A minibinder for large ribosomal subunit protein bL21c

Our target is the eukaryotic large ribosomal subunit protein bL21c: MKYAIVEISGRQFWVETGKYYDFNRIPTKLGQEIILNRVLLVNNDGEVLVGKPYLDTVKIKGKVLEHRRGKKTIVYKMRPKKKTRKKQGHRQELTRILIEDITIK

We start from this minibinder: QSEEDRREFIRFGHMFMAGEPLPYKEMRRLLRRMREEDPEEMWRRLARNFLEQVKEQEEEDRRQ

Backbone model:
Amino acid sequence: MKYAIVEISGRQFWVETGKYYDFNRIPTKLGQEIILNRVLLVNNDGEVLVGKPYLDTVKIKGKVLEHRRGKKTIVYKMRPKKKTRKKQGHRQELTRILIEDITIK
Amino acid sequence: QSEEDRREFIRFGHMFMAGEPLPYKEMRRLLRRMREEDPEEMWRRLARNFLEQVKEQEEEDRRQ
């Protein structure tokens, strides 16, 4: 199987070609092609390459499918003078990207 | 020493990505050791992240 580990905004993602993943919001237009170049590891059918810290010879091409919000997270706030709970909905801003190709030079 | 751990990291990674049944206890033990003891920062970070993924997968399996 062919997969890679990429670093985006300080987080690591394990990605395969032909699948989509939700990353933290990336300011790009829908349908735009992007290159993920902070690749930490690639496994190409048992042939493993590991970066020090990144693999300059690996490029991952993705396509921006949509910008979306994640699941609601309820944040409780307590007012000091009244013990009332105020629910605040918060959704993480995400960008869904289809991984189109993992190229190893 | 660390090379043996890194080989096991890769083996477990394949199992994880392939959707195979996972030996959670062994994986957590390895990844905690690598997170704390691998001499290279990149490998410590890889182990930390993979440990998070393994814990999430283990919790998901319990709910099913």

The structures and binding outcomes we will discuss are all computational estimates, and none has been measured.

We begin with M17F, and this variant's affinity is estimated to be far lower than that of the starting design, our reference. Met17, on the binder's first helix, rests against the target's Met1, Tyr3, Trp14 and Glu16. With phenylalanine there, the binder cannot be placed reliably. Perhaps a flexible chain fits among these neighbors in a way that a rigid ring cannot.

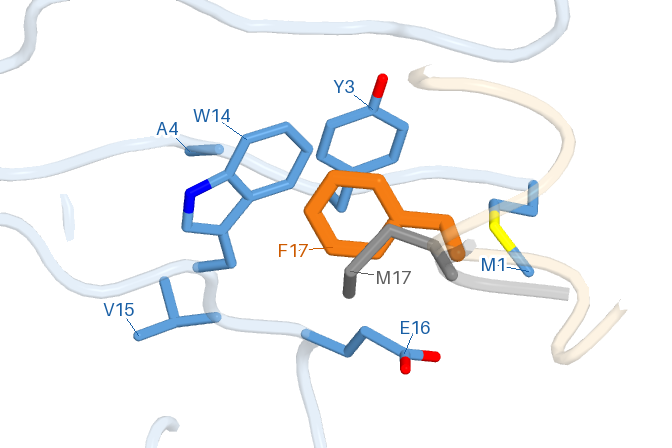
M17F laid onto the reference pose near the target's Met1, Tyr3, Trp14 and Glu16, with the old side chain gray, the new one orange and target residues blue. Throughout, dashed lines are the polar contacts of just the one model drawn; a bond that most other predictions lack is treated as absent in the text.

For the L46K variant, binding probably deteriorates sharply. Leu46, on the binder's third helix, sits against the target's Ile5 and Leu40, and the lysine version has no trustworthy binding position. The likely problem is the cost of putting a charge against nonpolar side chains.

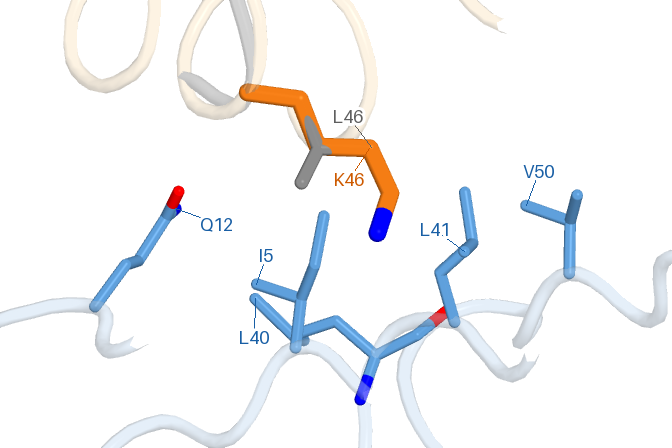
L46K laid onto the reference pose, with the target's Ile5, Leu40 and Val50.

It would seem that M17E leaves affinity much lower. The predicted placement is again uncertain. Glutamate is flexible, but it replaces methionine's greasy contact with a negative charge, plausibly unwelcome beside the target's aromatic rings and Glu16.

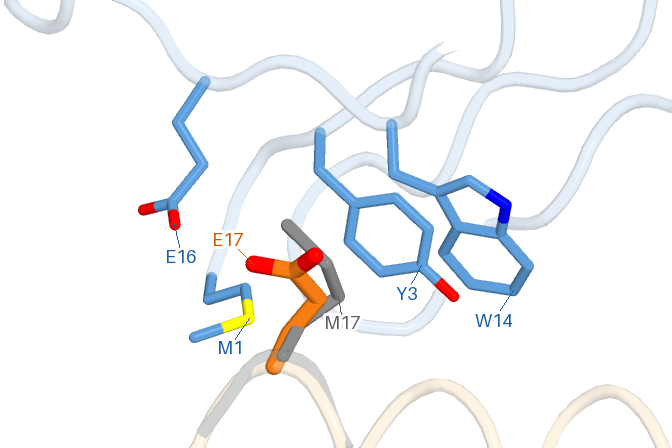
M17E laid onto the reference pose, with the target's Met1, Tyr3, Trp14 and Glu16.

The M42Y variant's affinity is estimated to be higher than the reference's. Met42, on the binder's third helix, touches the target's Val50 and Pro53. Tyrosine keeps those contacts, extends them to Leu40 and Gly51, and hydrogen bonds to the backbone of both. A ring for packing and a hydroxyl for exposed backbone appear to suit this spot. We carry M42Y forward as the reference.

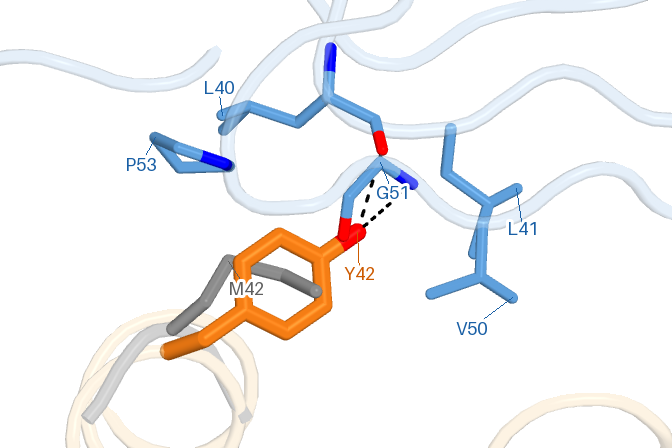
M42Y with the target's Leu40, Val50, Gly51 and Pro53.

Now we try M17F on this new background, and binding probably deteriorates a great deal. As before, methionine's contacts around the target's Tyr3 and Trp14 give way to an uncertain placement. Tyr42 on the other helix apparently cannot compensate.

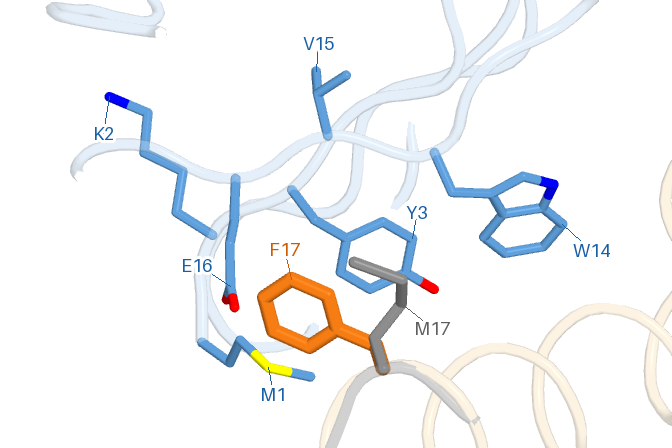
M17F laid onto the Tyr42 design's pose, with the target's Met1, Tyr3, Trp14 and Glu16.

It would seem that I10T leaves affinity far lower. Ile10, on the binder's first helix, leans on the target's Val48, and with threonine no convincing arrangement of the complex emerges. Both side chains are branched, but threonine is smaller and polar, so I would infer that this contact needs hydrocarbon bulk.

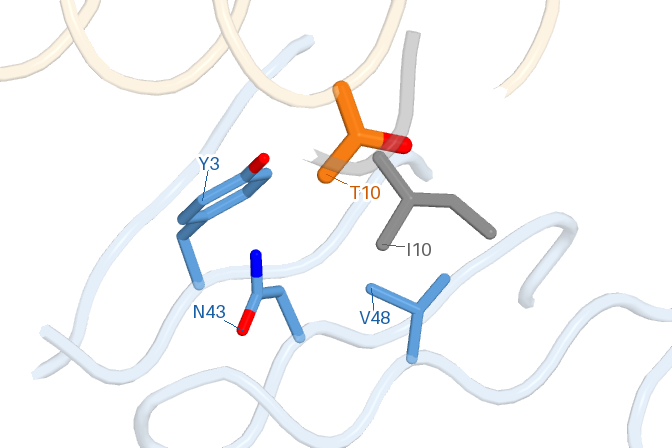
I10T with the target's Tyr3, Asn43 and Val48.

The R45Y variant's affinity is estimated to be far below the reference's. Arg45, on the binder's third helix, forms a salt bridge with the target's Glu7. Tyrosine hydrogen bonds to Glu7, lies against it and Gln12, and makes a backbone hydrogen bond with Gln12. But the charge pair is gone, as is the hydrogen bond from the binder's Asn49 to the Gln12 backbone. The new contacts seem not to repay those losses.

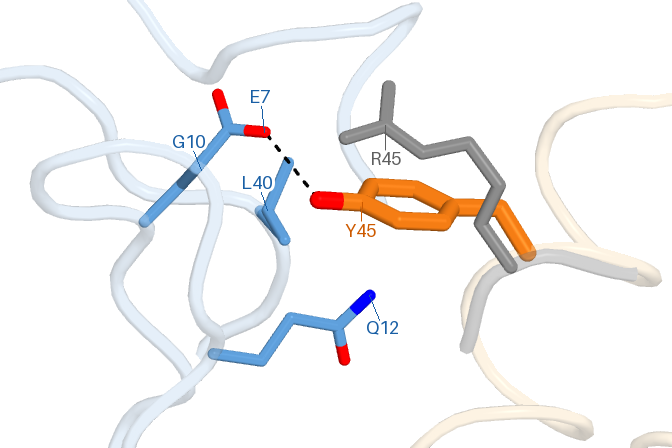
R45Y with the target's Glu7, Gly10, Gln12 and Leu40.

For the M17W variant, binding probably deteriorates severely. Tryptophan brings a still larger ring to methionine's place by the target's Tyr3 and Trp14, and the binder's position becomes doubtful. Taken with phenylalanine and glutamate, this suggests a site that wants something both pliable and nonpolar.

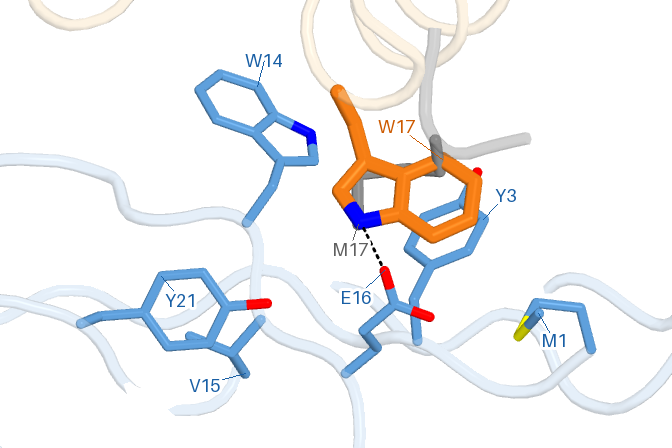
M17W with the target's Met1, Tyr3, Trp14 and Glu16.

It would seem that R7K leaves affinity higher. Position 7 is on the binder's first helix, and neither arginine nor lysine holds a consistent contact with the target. The positive charge is kept, and the contacts do not explain the gain. R7K joins M42Y in the reference.

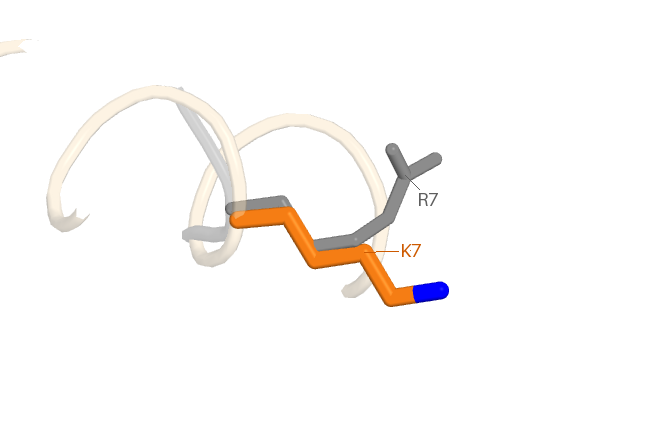
R7K, with no target residue close enough to be drawn.

The E40D variant's affinity is estimated to be lower than the reference's. This substitution shortens an acidic side chain in a binder loop. Neither version engages the target steadily, so the contacts offer no reason for the drop. We keep Glu40.

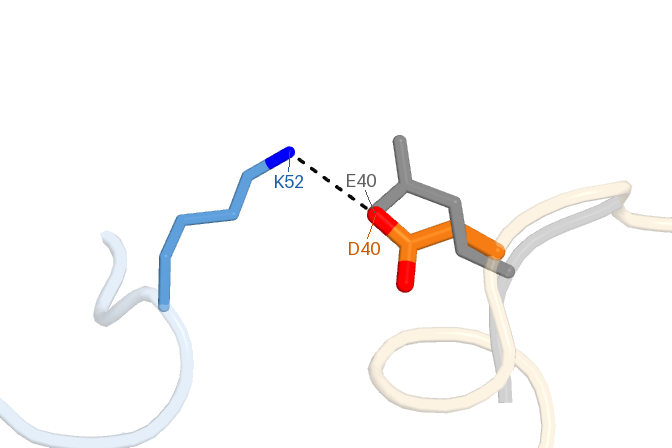
E40D with the target's Lys52.

For the H14L variant, binding probably deteriorates markedly. The binder's His14, on the first helix, lies against the target's Met1, and with leucine the complex is no longer predicted with confidence. Histidine's flat shape or its polar nitrogens may matter here, though this round cannot tell us which.

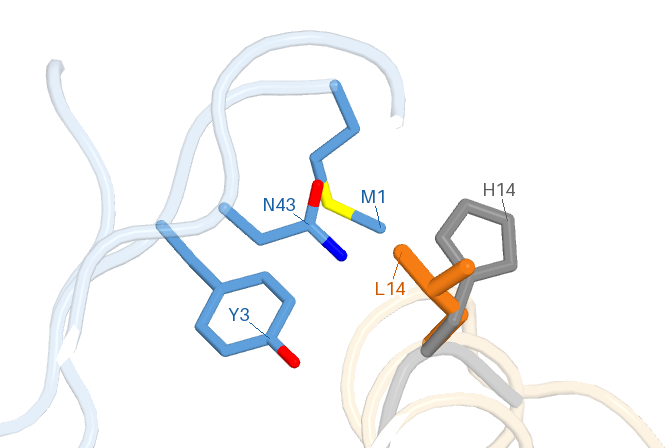
H14L with the target's Met1, Tyr3 and Asn43.

It would seem that F9H leaves affinity much lower. Phe9, on the binder's first helix, presses against the target's Trp14, whereas the histidine variant has no dependable placement. Histidine is aromatic too, but smaller and more polar, and presumably a poorer partner for tryptophan's broad surface.

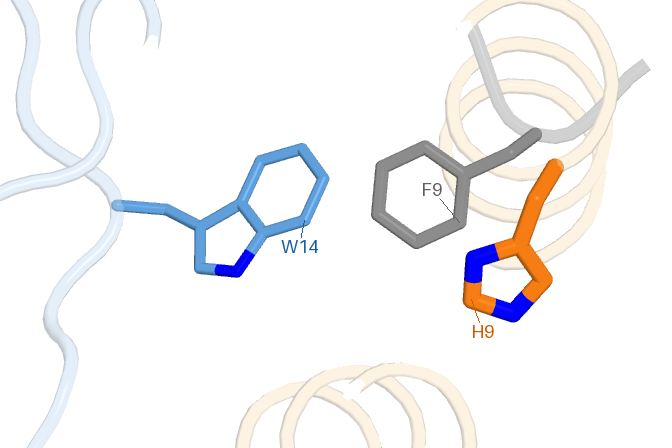
F9H laid onto the reference pose, with the target's Trp14.

The F50L variant's affinity is estimated to fall far short of the reference's. The binder's Phe50 meets that same target Trp14 from the third helix, and with leucine it is unclear how the binder sits. Leucine is still hydrophobic, so the size or flatness of the ring is probably what we miss.

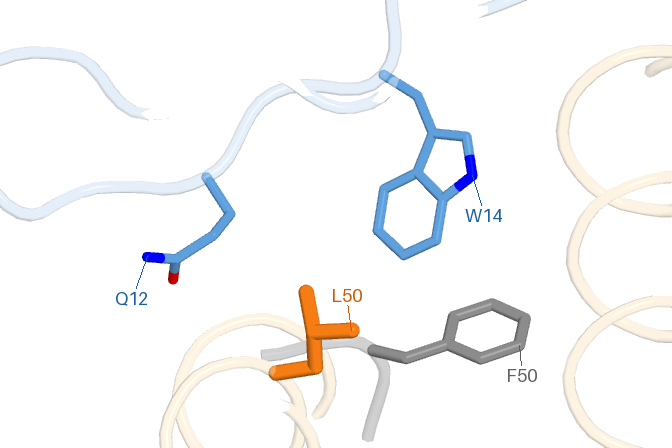
F50L with the target's Gln12 and Trp14.

For the G13A variant, binding probably deteriorates steeply. Gly13, on the binder's first helix, only grazes the target's Tyr3 and Trp14, yet adding a methyl group leaves the docking unresolved. Alanine usually favors a helix, but here the absence of a side chain may be what lets the helix approach those rings.

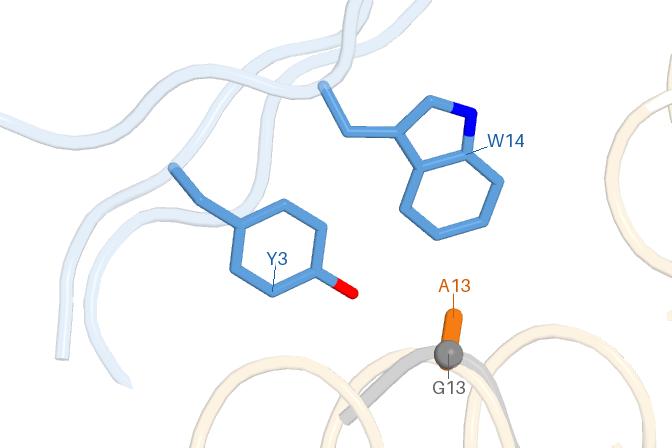
G13A with the target's Tyr3 and Trp14.

It would seem that K55L leaves affinity higher. This substitution replaces a charge with a nonpolar group on the binder's third helix, where neither residue makes lasting contact with the target. Leucine might help the binder's own fold, but that is a guess the contacts cannot settle. We add K55L to the reference.

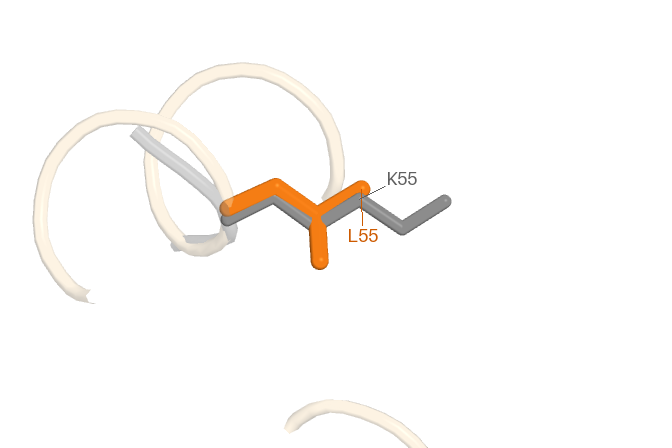
K55L, with no target residue near enough to be shown.

The F9L variant's affinity is estimated to be much lower than the reference's. Leucine fails to maintain Phe9's contact with the target's Trp14, and the binder's Asn49 also loses its hydrogen bond to that tryptophan. Since histidine fares badly here too, the position seems to need a side chain that is both aromatic and nonpolar.

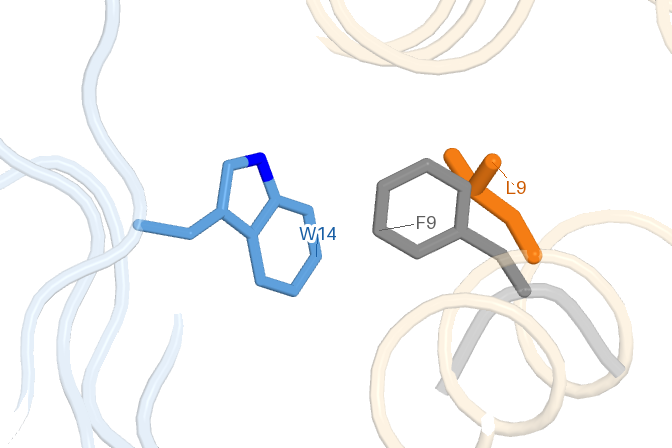
F9L with the target's Trp14.

The best design overall therefore carries R7K+M42Y+K55L. Its interface is predicted with confidence, and it is expected to bind far better than the starting design.

Here is its sequence: QSEEDRKEFIRFGHMFMAGEPLPYKEMRRLLRRMREEDPEEYWRRLARNFLEQVLEQEEEDRRQ

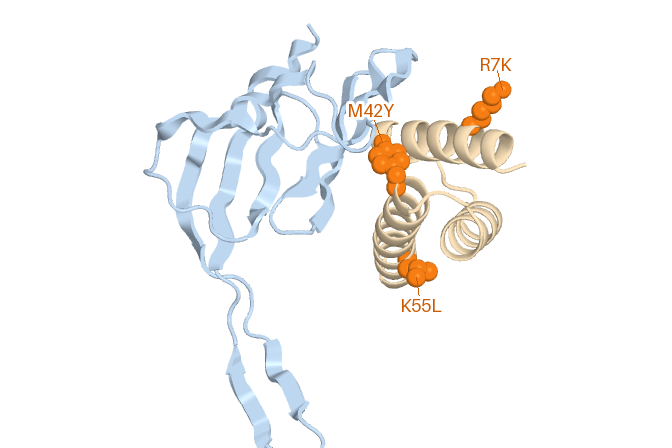
The whole final complex, with the target pale blue, the binder pale orange and the R7K+M42Y+K55L side chains as orange spheres.

So what does this target want? The predictions favor a binder whose first and third helices cover the target's strands around Trp14. That tryptophan is best met by phenylalanines at binder positions 9 and 50, with flexible, nonpolar Met17 alongside and glycine leaving room at 13. The models also prefer Ile10 against the target's Val48, Leu46 against its Ile5, and histidine over leucine at binder position 14.

Among polar interactions, the predictions favor Arg45 paired with the target's Glu7, and Tyr42 combining packing with hydrogen bonds to the backbone of the target's Leu40 and Gly51. The binder's Asn49 hydrogen bonds to the target's Gln12 and Trp14, and its Trp43 rests on Val50, although neither is substituted in these rounds. Away from steady contacts, Lys7, Glu40 and Leu55 are preferred in the binder for reasons we cannot establish.

What the predictions tell us to avoid is charge or polarity in the nonpolar contacts, smaller replacements for the phenylalanines at 9 and 50, rings at 17, added bulk at 13, and trading away the salt bridge at 45.